The surface this nanobody covered on pig triokinase/FMN cyclase (TKFC) was a patchwork of leucine-rich helices and glycine-rich loops, dotted with charged side chains. Every structure and outcome here was computed, with no binding measurement behind it.

Target sequence: KQMVRVLERVCTTLLGLEDQLNALDRAAGDGDCGTTHSRAARAIQGWLKESPPPASPAQLLSKLSLLLLEKMGGSSGALYGLFLTAAAQPLKAKTDLAAWSAAMDAGLEAMQKYGKAAPGDRTMLDSLWAAGQELQAWKSPGANLLPVLTKALLENAEAAAEATKNMEAGAGRASYISSARLDQPDPGAVAAAAILRAILE

Starting nanobody: QLQLVESGGGLVQPGGSLRLSCEASGFTFSDYAMGWYRQAPGKQRELVAYIMSFGYTIYADSVKGRFTISRDNAKNTVYLQMNSLRPEDTAIYYCAANGHPSMSDKNYWGKGTPVTVSS

Backbone model:
Amino acid sequence: KQMVRVLERVCTTLLGLEDQLNALDRAAGDGDCGTTHSRAARAIQGWLKESPPPASPAQLLSKLSLLLLEKMGGSSGALYGLFLTAAAQPLKAKTDLAAWSAAMDAGLEAMQKYGKAAPGDRTMLDSLWAAGQELQAWKSPGANLLPVLTKALLENAEAAAEATKNMEAGAGRASYISSARLDQPDPGAVAAAAILRAILE
Amino acid sequence: QLQLVESGGGLVQPGGSLRLSCEASGFTFSDYAMGWYRQAPGKQRELVAYIMSFGYTIYADSVKGRFTISRDNAKNTVYLQMNSLRPEDTAIYYCAANGHPSMSDKNYWGKGTPVTVSS
Repeated sequence: KQMVRVLERVCTTLLGLEDQLNALDRAAGDGDCGTTHSRAARAIQGWLKESPPPASPAQLLSKLSLLLLEKMGGSSGALYGLFLTAAAQPLKAKTDLAAWSAAMDAGLEAMQKYGKAAPGDRTMLDSLWAAGQELQAWKSPGANLLPVLTKALLENAEAAAEATKNMEAGAGRASYISSARLDQPDPGAVAAAAILRAILE
Repeated sequence: QLQLVESGGGLVQPGGSLRLSCEASGFTFSDYAMGWYRQAPGKQRELVAYIMSFGYTIYADSVKGRFTISRDNAKNTVYLQMNSLRPEDTAIYYCAANGHPSMSDKNYWGKGTPVTVSS
């Protein structure tokens, strides 16, 4: 019910960003980042028409991982798929904020290993890492602090996505571009921040 | 030019085993995540198993515990060991290479190797 609404909001967000993400991608890539994320969104929409999502967060992330590896494809599908599979592990026993922080940390660690990337290398990792740092700082807040945490997390992720415009490409497709700054944010980082906002708003 | 060539398919009885191989060329194999997908007649292609460049593996629920994906970077080869085969495993099995993080977001596919599980 509420999970279906969240997933639909993520899908609507990605479909609405297709042209923008493709335009950002043309600076350093094939101009297909938006198209790739739209393919993922349509796969999720198709899945939701056929079955309700699992109620368990661990099962949900595992199913989404398989779906993205299957339907999204490419390096983006591999990165998201790996993140989601790794993130699902800490959520098998507990689903409190500490478990979600551990899930974020597990996903980020796996992404760094696969992508051979670190924060500051101008990738989707920059947005997700910023969100993870905020979540780590707040993993046991009182219930009345969740709106403050949510706002800070989103602002941090969105600021990190914007900041990628000042970074040299250290990984991903952009690393084959000249070492000069690209002067536009990384489309993967923009997409990751938008996904987080769609989830949490 | 990136090429993926599958082998090892065939006819096998239920409960039997097969080992599929996929030889890769035209790219730095050790940097790529690799996957096995399958497509049964009249159905959409589905993921079977996936292996990251550093050895991390992911399996579809329907094959977990029965199939094992592995890779040999020295031979540029990815394998799928299929045990306890069932008639519903009948499909054409495709090897895929996901785009290297420094390359396109496109998947690259082999031509497929057929597997039939029947009495």

Numbering runs sequentially along each chain, without an antibody scheme. Each trial made replacements in the incumbent, the best nanobody so far.

Trial 1 made S104W and N107E in CDR3, the third binding loop. S104 had grazed target S75 and R173, while N107 lay against target G73 and hydrogen-bonded to the G74 backbone. The model expected binding to fall. The variant could not be placed reliably, leaving no contacts to explain why.

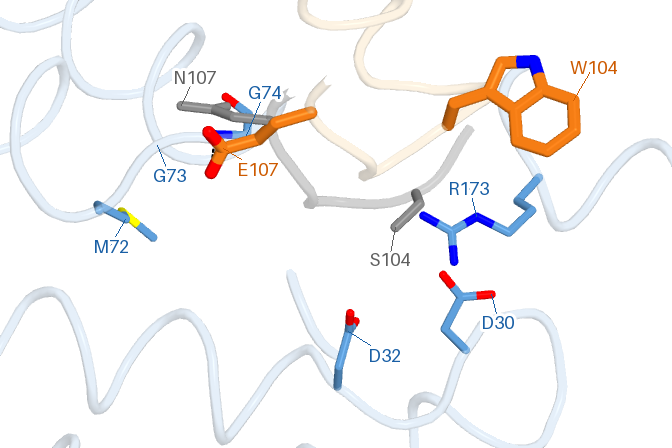
S104W and N107E (old side chains gray, new orange) near target G73, G74 and R173 (blue). The close-ups each come from a single predicted structure, whose polar contacts are dashed; the text counts only contacts that most of the models share.

Trial 2 paired N98T with N107D. N98 had only skimmed target G74, whose backbone N107 bonded to. In a word, the prediction was better, and the variant became the incumbent. T98 settled against G74, and D107 kept the backbone bond. Compact threonine may fit well against a glycine, though either replacement could have contributed.

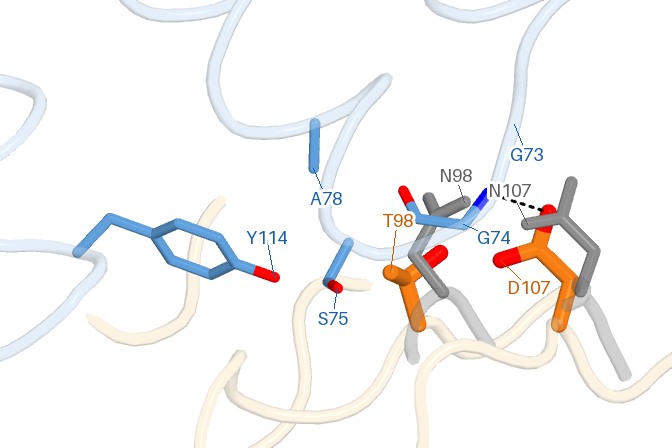
N98T and N107D beside target G73, G74 and S75.

Trial 3 tested T98D alone, changing the threonine resting on target G74. Of the two, the incumbent was by far the better predicted binder. No dependable pose emerged, perhaps because a snug spot against backbone makes a charge costly to bury.

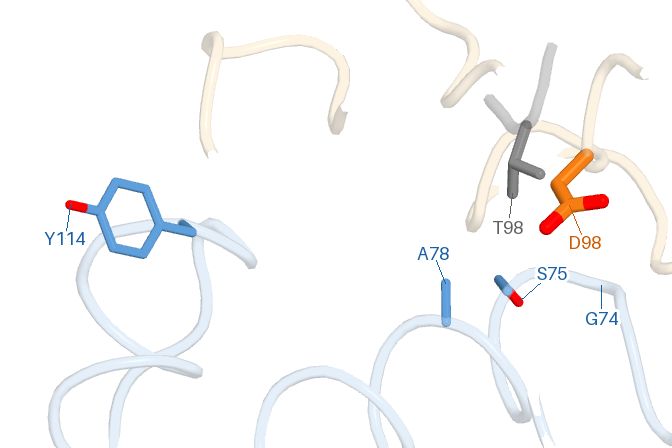
T98D with target G74, S75, A78 and Y114.

Trial 4 combined H100W and P101I. H100 had touched target G115 and K116, bonding to the G115 backbone, while P101 lay against target S75, L79, Y114 and G115. Binding was expected to weaken. W100 kept the bond, but I101 moved to target Y176, and binder D31 lost its salt bridge to K116. Removing rigid proline may have reshaped the loop.

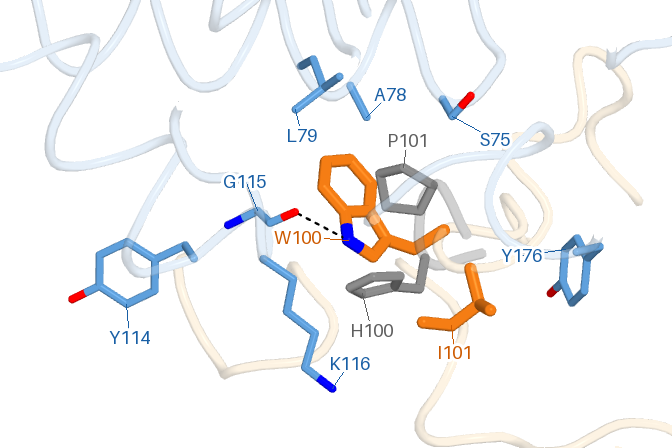
H100W and P101I among target L79, G115, K116 and Y176.

Trial 5 introduced D105Y and D107Y. D105 had sat near the like charge of target D32, and D107 bonded to the target's G74 backbone. The computed verdict was much worse. The model found no convincing placement, and two large rings may simply have lacked room.

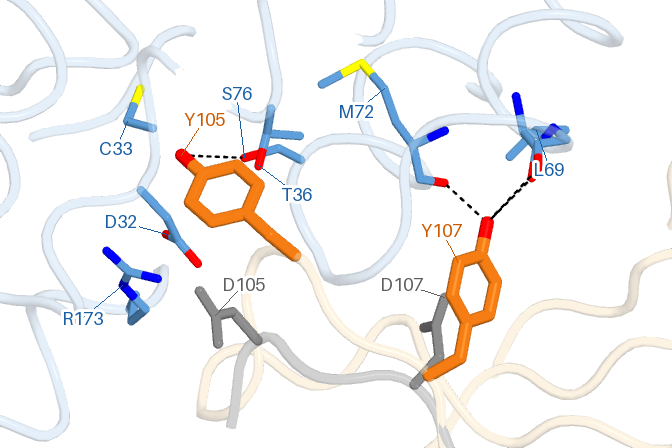
D105Y and D107Y near target D32, E70 and S76, with the old binder overlaid on the new pose.

Trial 6, D105K, reversed the binder's charge beside target D32. Between variant and incumbent, the prediction favored the incumbent. K105 found no lasting partner, and binder H100 lost its packing against target G115. Lysine was probably too long to exploit the opposite charge.

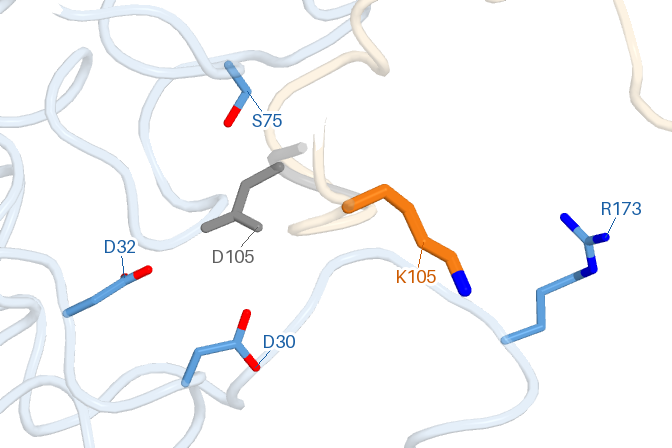
D105K with target D30, D32, S75 and R173.

Trial 7 made M52Q in CDR2, where methionine had nestled against target L82 and Y114. The model expected binding to fall sharply. It gave no trustworthy pose, suggesting that a polar amide could not stand in for methionine on this greasy patch.

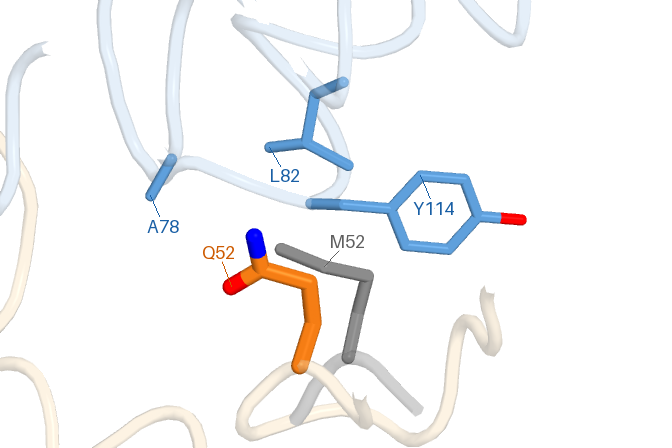
M52Q facing target A78, L82 and Y114.

Trial 8 joined H100Y, at the histidine touching target G115 and K116, with D105N, at the acid near target D32. In short, the prediction was far better, and both replacements were kept. Y100 added packing against target S75 and bonded to the Y114 backbone. N105 met target T36 and hydrogen-bonded to S75 and S76. Relief from charge repulsion and a better-seated ring may both have helped.

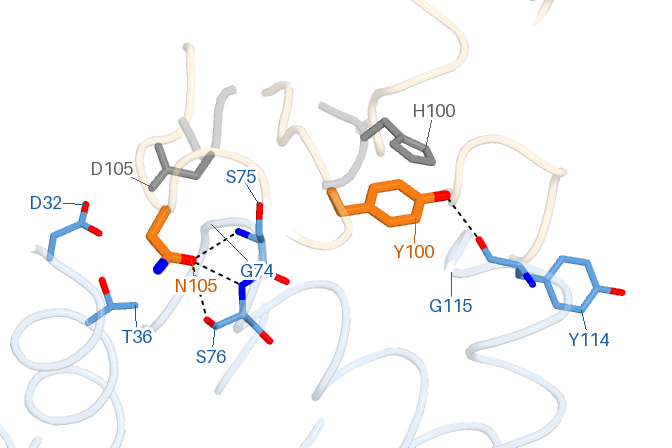
H100Y and D105N among target D32, T36, S75, S76 and Y114.

Trial 9 tried Y50W and F54D in CDR2. Y50 had covered target L69 and A78, and F54 leaned on target Y114 and K116. The stronger modelled binder, by a wide margin, was the incumbent. W50 also reached target L82, and D54 formed a salt bridge with K116, but binder D31 lost its own bridge and Y56 left target T85. The larger ring may have displaced its neighbors, though its effect was not isolated.

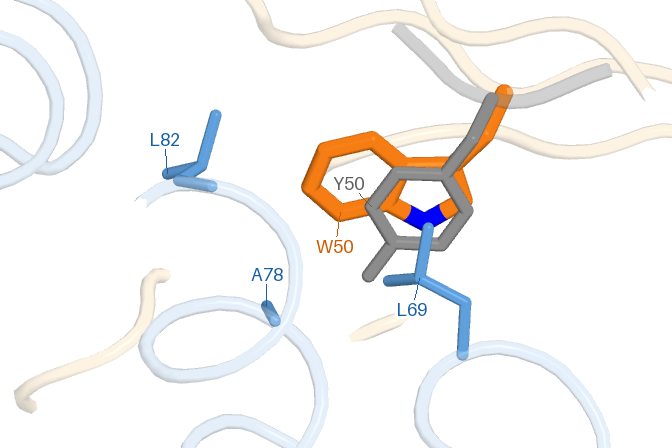
Y50W against target L69, A78 and L82.

Trial 10 brought F54L and P101F. F54 had contacted target Y114 and K116, and P101 target L79, K116 and A171. Predicted binding dropped. L54 kept both partners and F101 spread to target A117, T123 and G172, yet binder D31 lost its salt bridge and Y100 its bond to Y114. Again, the loop may have needed proline's shape.

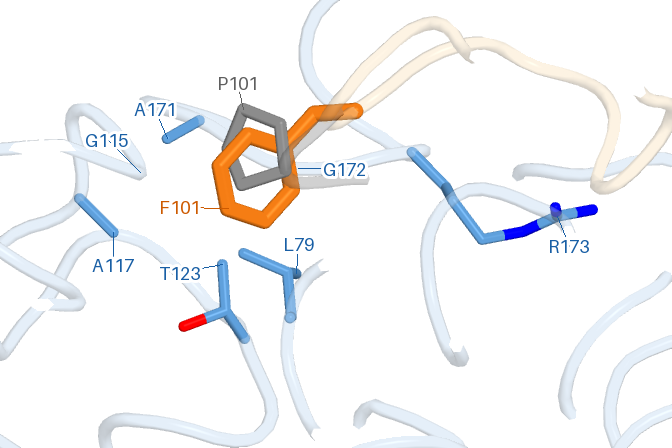
P101F amid target L79, A117, T123, A171 and G172.

Trial 11 made F54E and M103G. F54 still rested on target Y114 and K116, while M103 brushed target S75, G172 and R173. The computed verdict was better, making this the new incumbent. Both new residues made only glancing contact, and binder E46 no longer sat near the like-charged target E70. Glycine may have relaxed the loop, but the contacts offered no clear explanation.

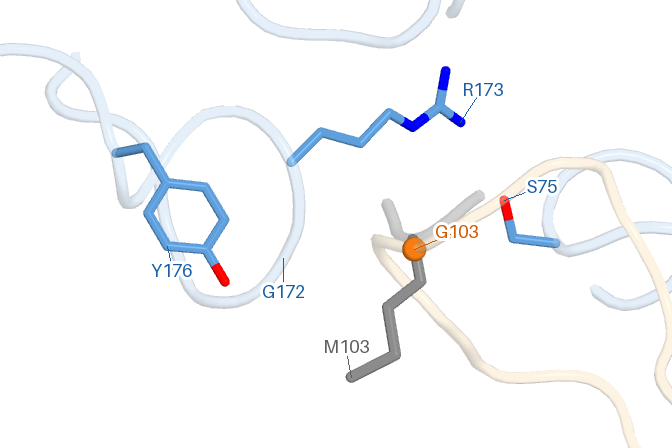
M103G near target S75, G172 and R173.

Trial 12 tested N105T. N105 had touched target T36 and hydrogen-bonded to D32, S75 and S76. Neither design was clearly the better predicted binder, so the incumbent stayed. T105 bonded to target D30 and D32, suggesting that another small, neutral hydrogen-bond donor could serve here.

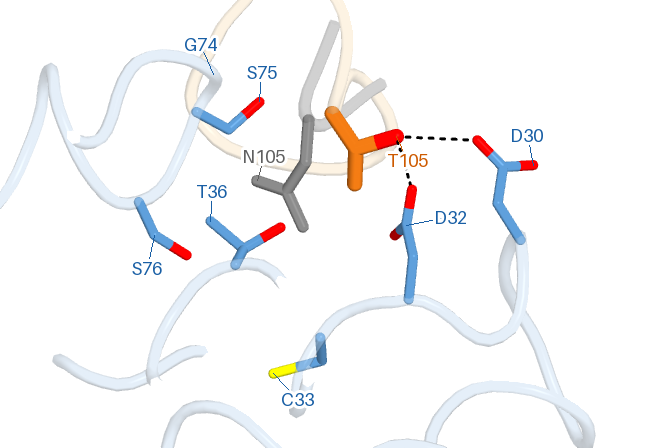
N105T with target D30, D32, T36 and S76.

Trial 13 combined Y56R and S102I. Y56 had lain across target L82, T85 and Y114, while S102 skirted target T123, A171 and G172. The model expected a steep fall in binding. With no reliable pose the cause was uncertain, though arginine on a largely nonpolar patch was a plausible culprit.

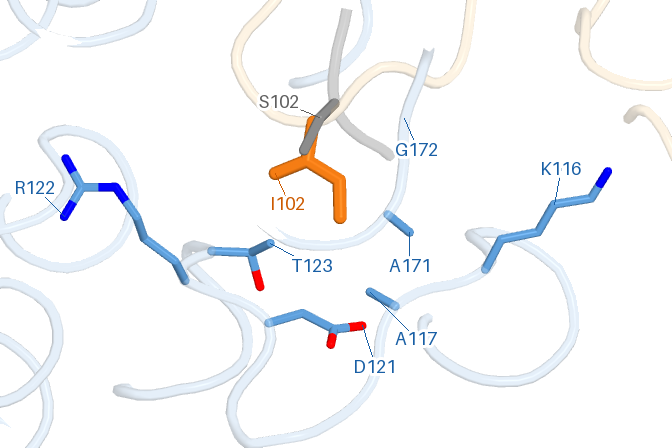
S102I near target T123, A171 and G172.

Trial 14 made S53Y and E54Y. S53 had scarcely reached target K116, and E54 only grazed target K113 and Y114. In a word, the prediction was worse. Both tyrosines pressed against K116, with Y54 also bonding to it, but binder S30 and Y100 lost their respective bonds to target K116 and Y114. The added bulk may have disturbed a better arrangement.

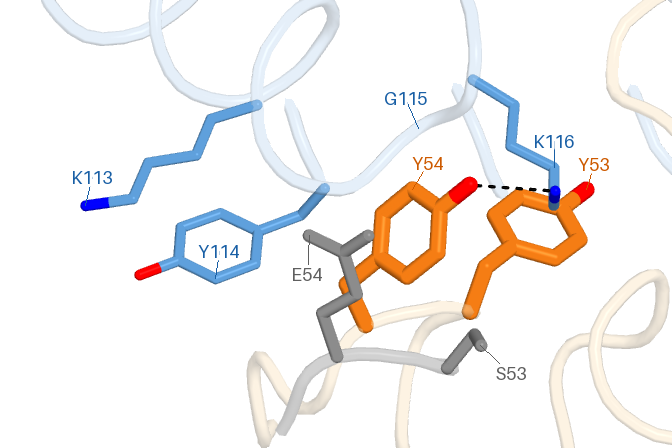
S53Y and E54Y beside target K113, Y114, G115 and K116.

The best design overall came from trial 11. It carried F54E, N98T, H100Y, M103G, D105N and N107D, and was predicted to bind far better than the start.

Final nanobody: QLQLVESGGGLVQPGGSLRLSCEASGFTFSDYAMGWYRQAPGKQRELVAYIMSEGYTIYADSVKGRFTISRDNAKNTVYLQMNSLRPEDTAIYYCAATGYPSGSNKDYWGKGTPVTVSS

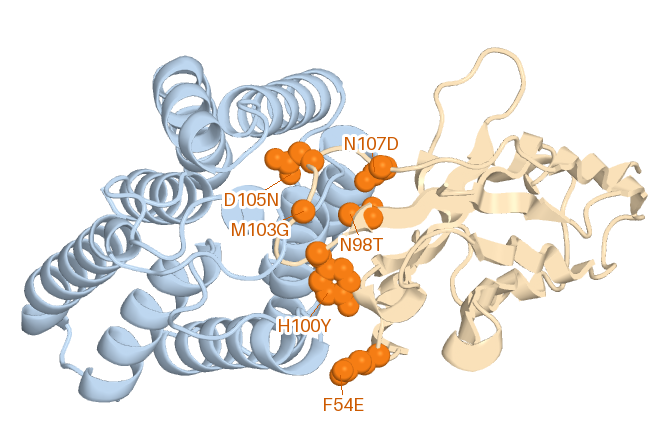
The final complex, with the target pale blue, the binder pale orange and side chains differing from the start as orange spheres.

For this target, the predictions favor hydrophobic and aromatic side chains at binder L47, Y50, M52, Y56 and I58, covering the helical patch around target L69, L82 and T85. Along target G74 to S76, they favor compact polar residues: threonine at binder 98, aspartate at 107, and neutral asparagine or threonine at 105, beside target D32. Around target Y114 to K116, they favor binder Y100 and P101, supported by D31's salt bridge. Binder positions 54 and 103 need little contact.

They argue against charge at binder 98 or 105 and glutamine at 52. Less certainly, since these replacements came in pairs, they also discourage losing P101 or Y56 and adding bulk at 50, 53, 104, 105 or 107. New contacts repeatedly failed to improve predicted binding when established ones, such as that salt bridge, were lost.